How can a small helical protein grip a surface that mixes greasy side chains, acidic groups and exposed backbone? Each calls for a different chemical partner, and all must be served from one pose. That is the problem posed by this site on a polymerase nucleotidyl transferase domain-containing protein from unclassified Anaerolineae.

The target, possibly one domain of the full protein: MAQSVAQISRLHGLDKKARLSRAVRASLSNFQNRALAMYPDAISRIILYGSYARGDATPESDLDVMVVIRREKQPTKTYIGGPGDIRWKKLVNAAVDSMVDDGPFVSVMVVGEEMYQSELPVTEAARDEGMVLWTAQPT

The starting 68-residue minibinder: NELLKILEKIKIEDLGEMVEIVKEFFAKGELEKAKEVKKELIKKLKKNKDKIDEEEEKEVLRELQEFQ

Here is the predicted structure of the unmutated complex.
């Protein structure tokens, strides 16, 4: 009878994903698999945000996915997720490759943990309205 | 709509022109117009998938990632 809190959370996440179309779910699965194959240790979260997360998407809406990069031991000077970050370029390739026929444009935003916690409108929306597709285990 | 009529006339061999139009509207801060052109470009790619080289299509889609 008693289910663990983790099992209940997984069931709720599955219910939310089931409301998305088959094409959207396929794209999200494709992207998550590709991203984690490339960066299994660097990614802390993959989050669906925007209109698909809110439930008000149209057929022309972008499928907005945020990839949060965990804090690094030796922070670099480059902006995480910016044009000079190779991980953004590789994750862009994964986003494009994740698209399916009859599915939406997959738009990816890559941010570091510090940016993810900031009070920018996009990161606030991801935290407030987003659906967490994957999260790394605590270390 | 004047913008949509212009976009409909752009041929599939000139999709780079549509990307440049997205860039120009984005640079001007005309974000809703940039989004409209982006949507039409994606629609043309889907409608003409069998006529467009796969790598050329992917390159266009990669460039569009900069305009969110």
């Amino acid at each position: 009878m008693a289910q663990s809190v983790a099992q209940i959370s997984r069931l709720h996440g599955l219910d939310k994903k089931a409301r998305l179309s088959r094409a959207v779910r396929a794209s999200l699965s494709n992207f998550q698999n590709r991203a984690l194959a490339m960066y299994p240790d660097a990614i802390s979260r993959i989050i669906l945000y925007g209109s698909y997360a809110r439930g008000d998407a149209t057929p022309e809406s972008d499928l907005d996915v945020m990839v949060v990069i965990r804090r690094e031991k030796q922070p670099t000077k480059t902006y995480i997720g910016g044009p000079g970050d190779i991980r953004w370029k590789k994750l862009v390739n994964a986003a494009v490759d994740s698209m399916v026929d009859d599915g939406p444009f997959v738009s990816v935003m890559v941010v570091g943990e510090e940016m993810y916690q900031s009070e920018l409108p996009v990161t606030e929306a991801a935290r407030d309205e987003g659906m967490v597709l994957w999260t790394a285990q605590p270390t | 709509n004047e913008l949509l009529k212009i976009l409909e006339k752009i041929k599939i061999e000139d999709l780079g022109e549509m990307v440049e139009i997205v860039k120009e509207f984005f640079a001007k801060g005309e974000l809703e117009k940039a989004k409209e052109v982006k949507k039409e470009l994606i629609k043309k790619l889907k409608k003409n998938k069998d006529k467009i080289d796969e790598e050329e299509e992917k390159e266009v889609l990669r460039e569009l990632q900069e305009f969110q």

The binder meets the target mainly through its third and fourth helices, and each step makes one substitution in the best design so far. All structures and binding outcomes here are predictions from a modeled interface, not measurements.

## Step 1: K46E

Would the K46E variant outcompete the starting design? No, it is predicted to lose by a wide margin. Binder K46, in helix 3, hydrogen-bonds to the backbone of target G103. Glutamate cannot donate such a bond and brings negative charge toward an acidic loop, which may explain why the model finds no reliable placement for the variant.

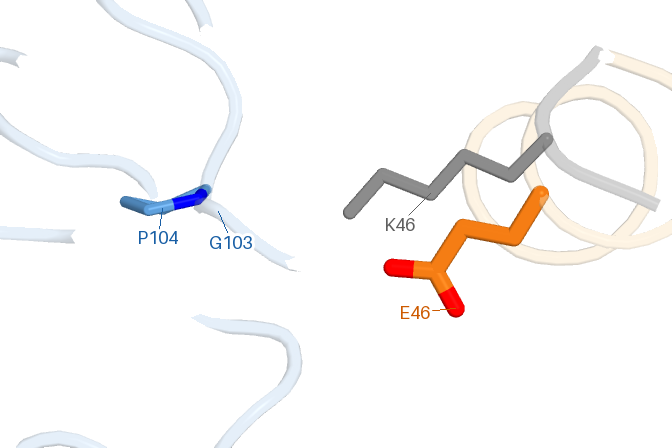
K46E laid onto the earlier pose near target G103 and P104, with the old side chain gray, the new one orange and target residues blue. The close-ups each come from a single predicted structure, whose polar contacts are dashed; the text follows the consensus of the predictions, so the two can differ.

## Step 2: K46G

Would K46G be expected to raise or lower binding? Lower it sharply, and again the binder's position becomes uncertain. Glycine adds no charge, so repulsion cannot account for both results. The likelier common cause is loss of lysine's bond to target G103.

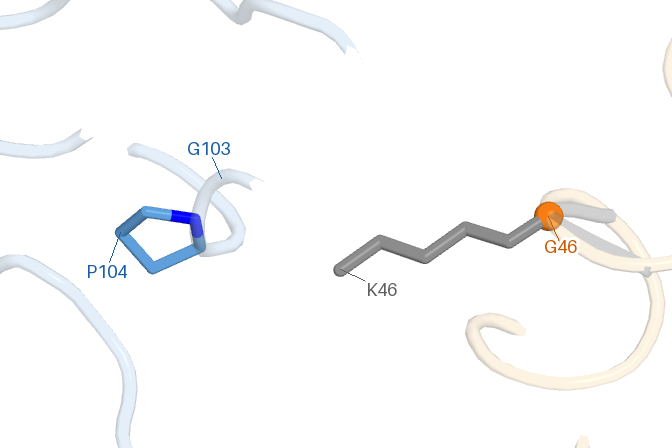
K46G laid onto the earlier pose near target G103 and P104.

## Step 3: K58E

Is K58E worth keeping? No, predicted binding falls steeply. Binder K58, in helix 4, rests against target V96 and forms a salt bridge with D97. Glutamate would replace that attraction with repulsion, a plausible reason why no dependable complex emerges.

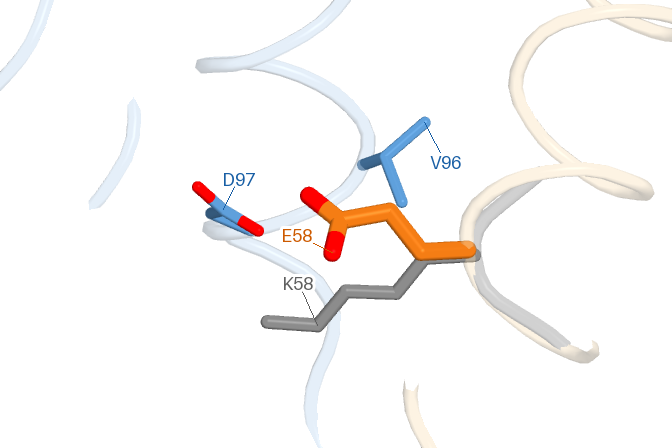
K58E laid onto the earlier pose near target V96 and D97.

## Step 4: Q68L

Would Q68L beat the starting design? No, it is expected to fall far behind. Q68, the binder's last residue, hydrogen-bonds to target S107 and the backbone of V108. Leucine's side chain has no polar group to offer this strand, and the modeled docking becomes unreliable.

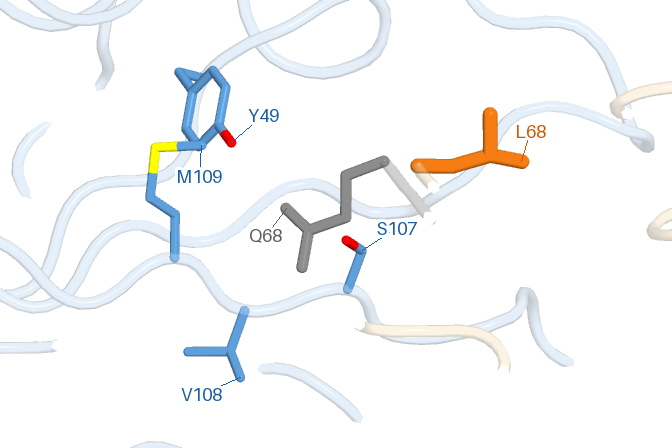
Q68L near target Y49, S107, V108 and M109.

## Step 5: L61M

Does L61M raise or lower predicted binding? It lowers it. Binder L61, in helix 4, sits against target V96, M99 and F105, and methionine touches the same residues. The contacts do not explain the loss, though a more flexible chain may cost more to hold still.

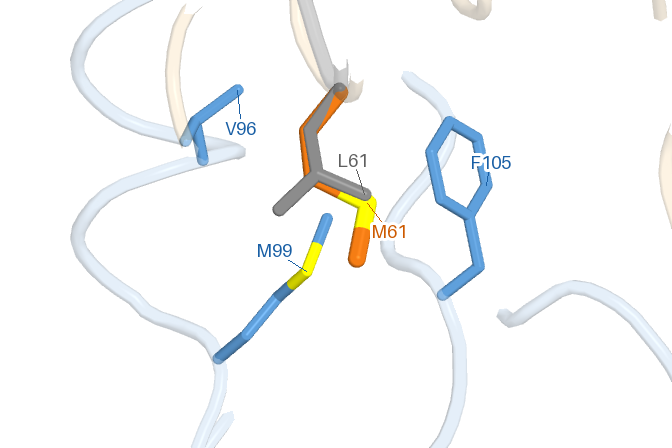
L61M among target V96, M99 and F105.

## Step 6: Q68I

Would Q68I be worth adopting? No, computed binding declines greatly, and the binder cannot be placed with confidence. Like leucine, isoleucine lacks the amide that suits target S107 and V108. This suggests that hydrogen bonding matters more here than hydrophobic bulk.

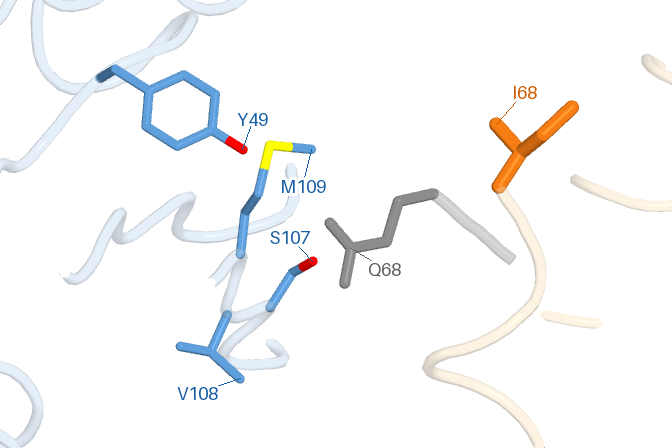
Q68I near target Y49, S107, V108 and M109.

## Step 7: Q65N

Would the Q65N variant outcompete the starting design? Yes, the model predicts that it would, and it becomes the best design so far. Binder Q65, in helix 4, touches target V92 and F105 and hydrogen-bonds to the backbone of V106 and V108. Asparagine keeps all of this with a chain one carbon shorter. The partners alone do not explain the gain, but the shorter amide may fit the strand with less strain.

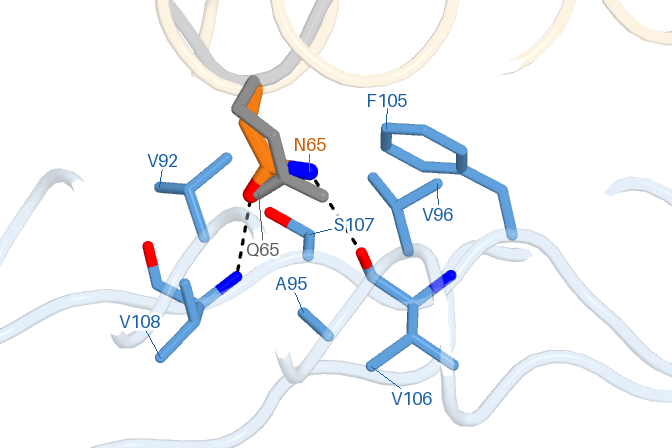
Q65N beside target V92, F105, V106 and V108.

## Step 8: L61F

Would L61F be expected to raise or lower binding? Neither; it would likely stay about the same, so leucine remains. Phenylalanine meets target V96, M99 and F105 as leucine does, while binder N65 loses its contact with F105. The patch seems to accept a ring, perhaps at the expense of neighboring packing.

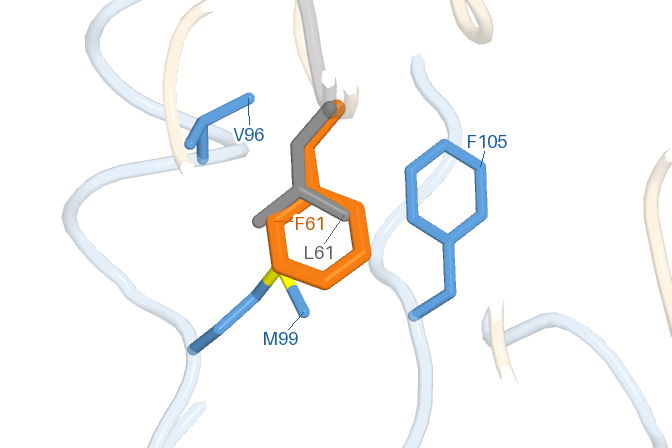
L61F among target V96, M99 and F105.

## Step 9: Q68I with N65 in place

Is Q68I worth keeping in this background? No, predicted binding declines. Binder Q68 now lies against target M109 as well as bonding to S107 and V108. Isoleucine gives up these contacts and only grazes target D62, which again points to the value of the amide.

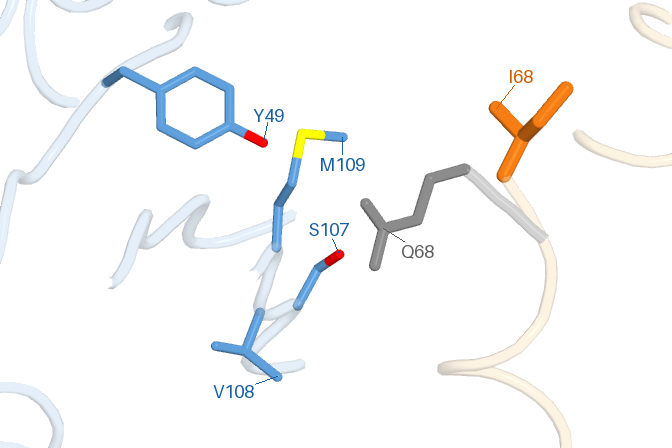
Q68I near target Y49, S107, V108 and M109.

## Step 10: L64F

Would L64F outcompete the best design so far? No, it is expected to lose heavily. Binder L64, in helix 4, leans on target F105, and so does phenylalanine, leaving the drop unexplained by contacts. The larger, rigid ring may fit this spot poorly.

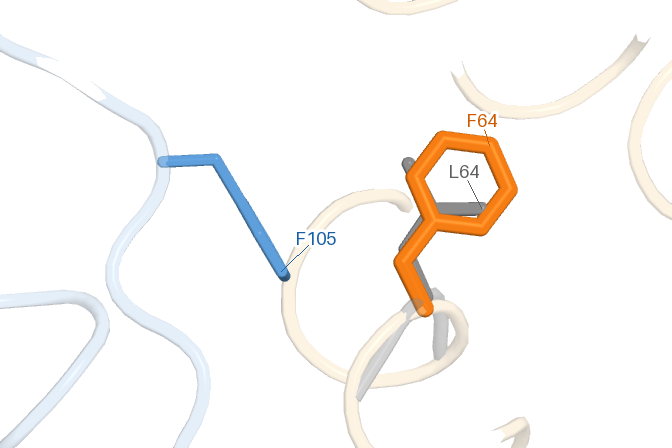
L64F beside target F105.

## Step 11: Q68M

Is Q68M predicted to raise or lower binding? Lower it, most likely. Methionine resembles glutamine in length, yet it loses target S107, V108 and M109 and makes no lasting contact in their place. Reach without an amide appears to be insufficient.

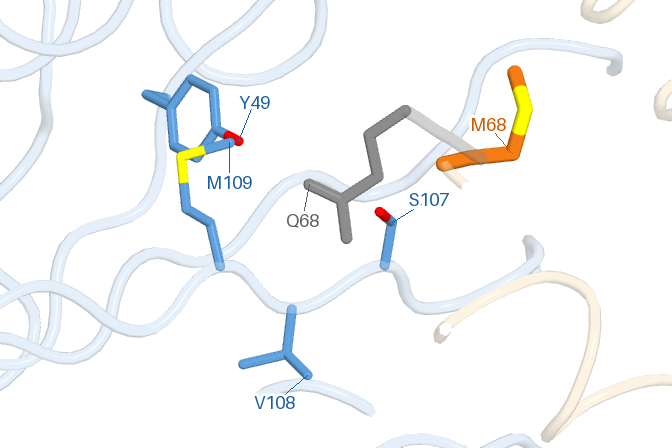
Q68M near target Y49, S107, V108 and M109.

## Step 12: N65K

If N65K were adopted, would it be worth keeping? No, modeled binding drops sharply, and no trustworthy arrangement is found. Binder N65 bonds to the backbone of target V106 and V108 beside the greasy V92 and F105. An amide both donates and accepts hydrogen bonds, whereas lysine only donates and would probably bury a charge here.

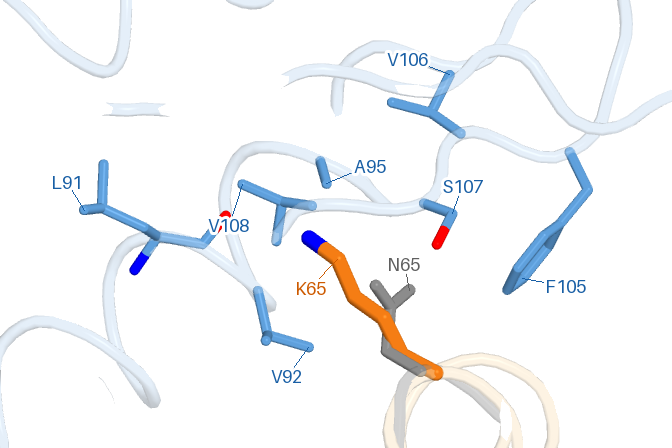
N65K laid onto the earlier pose near target V92, F105, V106 and V108.

## Step 13: K39I

Would the K39I variant outcompete the best design so far? Yes, it is predicted to, and it is carried forward with N65. Binder K39, in helix 3, only brushes target E60 at this stage, with no salt bridge despite the opposite charges. Isoleucine settles against E60, probably along the carbon portion of its side chain. A lysine near an acid is not necessarily paired with it.

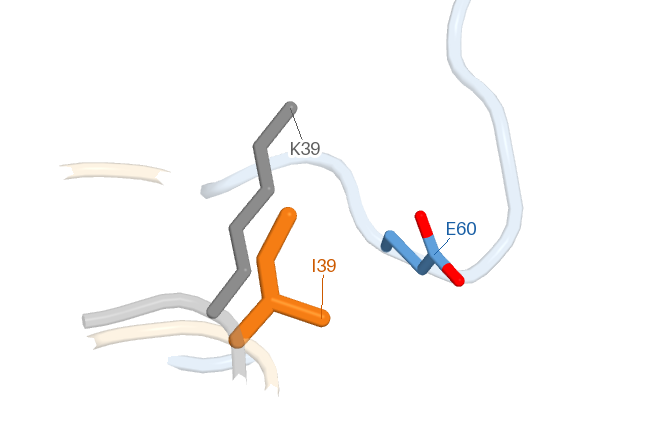
K39I beside target E60.

## Step 14: K46E with I39 and N65 in place

Would K46E now be expected to raise or lower binding? Lower it greatly, once more leaving the binder's placement unresolved. The gains elsewhere do not seem to make up for losing lysine's bond to the backbone of target G103.

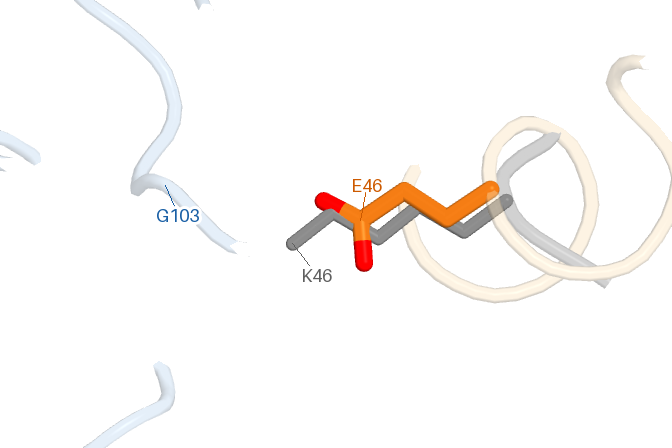
K46E near target G103.

## Step 15: E57S

Is E57S worth keeping? Yes, predicted binding improves, and S57 joins I39 and N65 in the best design so far. Neither glutamate nor serine makes a persistent target contact from this position in helix 4, so contacts offer no explanation. Removing a negative charge may ease long-range repulsion from the acidic site.

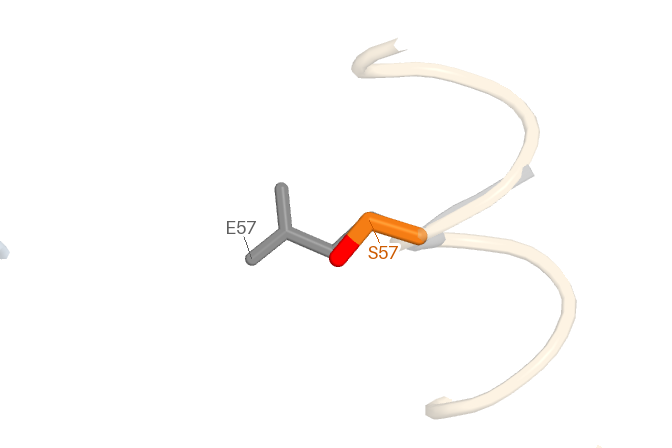
E57S, with no target residue close enough to be drawn.

## Step 16: K49Y

Would K49Y beat the best design so far? No, it is predicted to lose. Binder K49, in helix 3, forms a salt bridge with target D101. Tyrosine is uncharged and finds no stable partner on the target, so the missing ion pair is the likely cost.

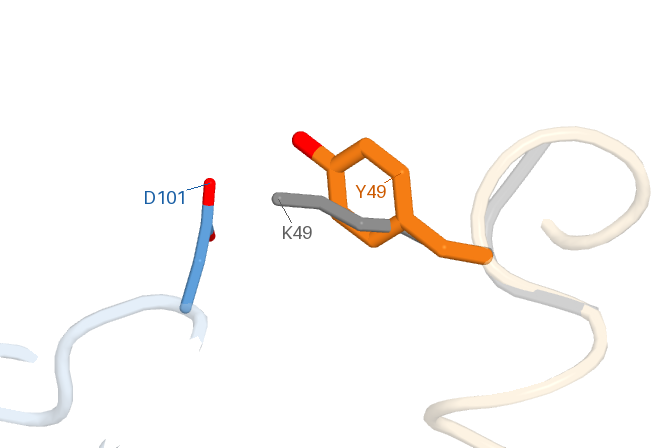
K49Y near target D101.

## Step 17: R62Q

Does R62Q raise or lower expected binding? It lowers it. Binder R62, in helix 4, lies along target V92 and V96 and hydrogen-bonds to N93. Glutamine keeps the same partners, so they do not account for the decline. Arginine's positive charge or greater length may be what helps.

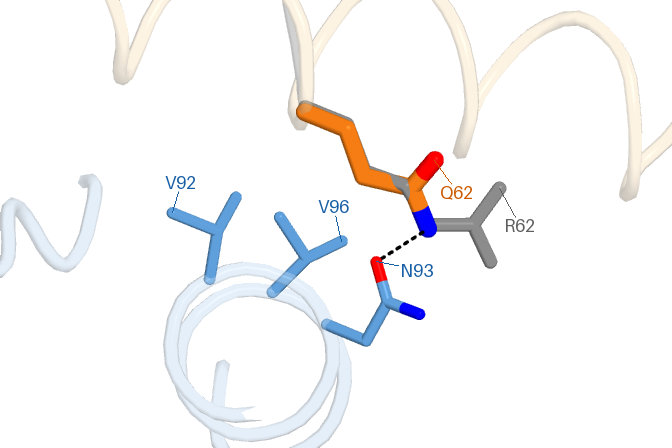
R62Q beside target V92, N93 and V96.

## Step 18: K49P

Would K49P be worth adopting? No, computed binding declines. Proline gives up the salt bridge with target D101 and gains no contact in return. It may also disturb the helix, but since tyrosine loses too, the lost charge is the simpler explanation.

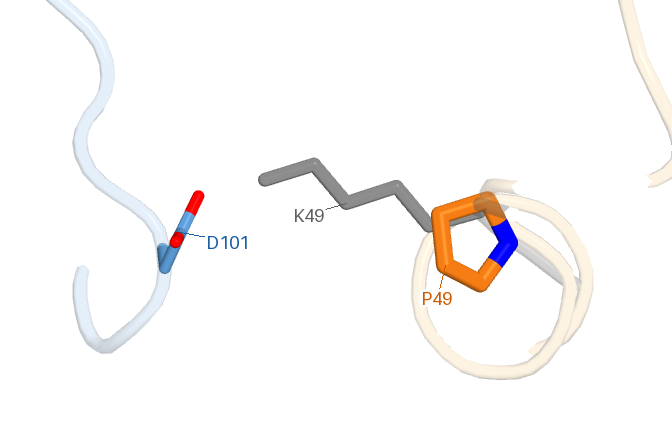
K49P near target D101.

## Step 19: K58W

Would the K58W variant outcompete the best design so far? No, it is predicted to fare much worse, with no convincing bound position. Tryptophan could in principle cover target V96, but it cannot form a salt bridge with D97. Together with K58E, this suggests that the position needs its positive charge.

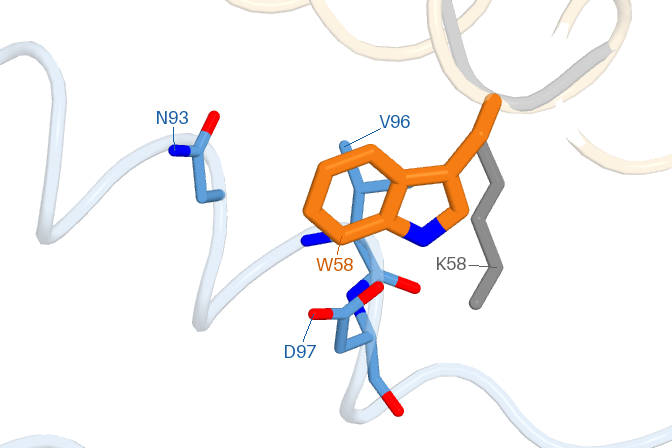
K58W laid onto the earlier pose near target N93, V96 and D97.

## What this target wants

The best design overall carries K39I, E57S and Q65N: NELLKILEKIKIEDLGEMVEIVKEFFAKGELEKAKEVKIELIKKLKKNKDKIDEEESKEVLRELNEFQ

It is predicted to bind far better than the starting design, with a confidently modeled interface.

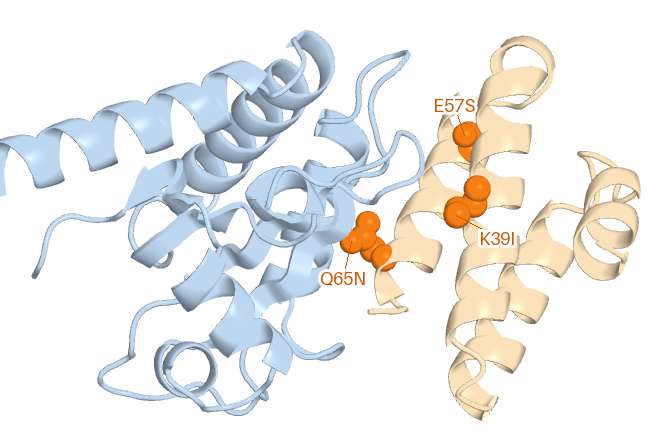
The final complex, with the target pale blue, the binder pale orange and the side chains changed by K39I, E57S and Q65N as orange spheres.

The predictions favor a hydrophobic center in which binder I42, L61 and L64 gather around target F105, with L61 also reaching V96 and M99. Leucine suits 61 and 64. Phenylalanine is tolerated at 61 but very costly at 64, and methionine is disfavored at 61.

Along the target strand, they favor amides: a short asparagine at binder 65 for the backbone of V106 and V108, and glutamine at 68, which in the final model bonds to V108 and touches M109. Lysine at 65 and hydrophobic side chains at 68 are best avoided.

Around the center, they favor positive side chains: binder K46 for the backbone of target G103, K49 for D101, K58 for D97, and R62 by N93. Every replacement tried at these positions lowers predicted binding, most severely at 46 and 58. The final model also pairs binder K38 with target D62 and binder K43 with target E60, and rests binder E66 on target W88, though these positions are untested.

Where a charge has no firm partner, the predictions can favor a neutral residue, as with isoleucine at binder 39 and serine at 57. Where a side chain already makes a salt bridge or backbone hydrogen bond, they favor preserving that chemistry.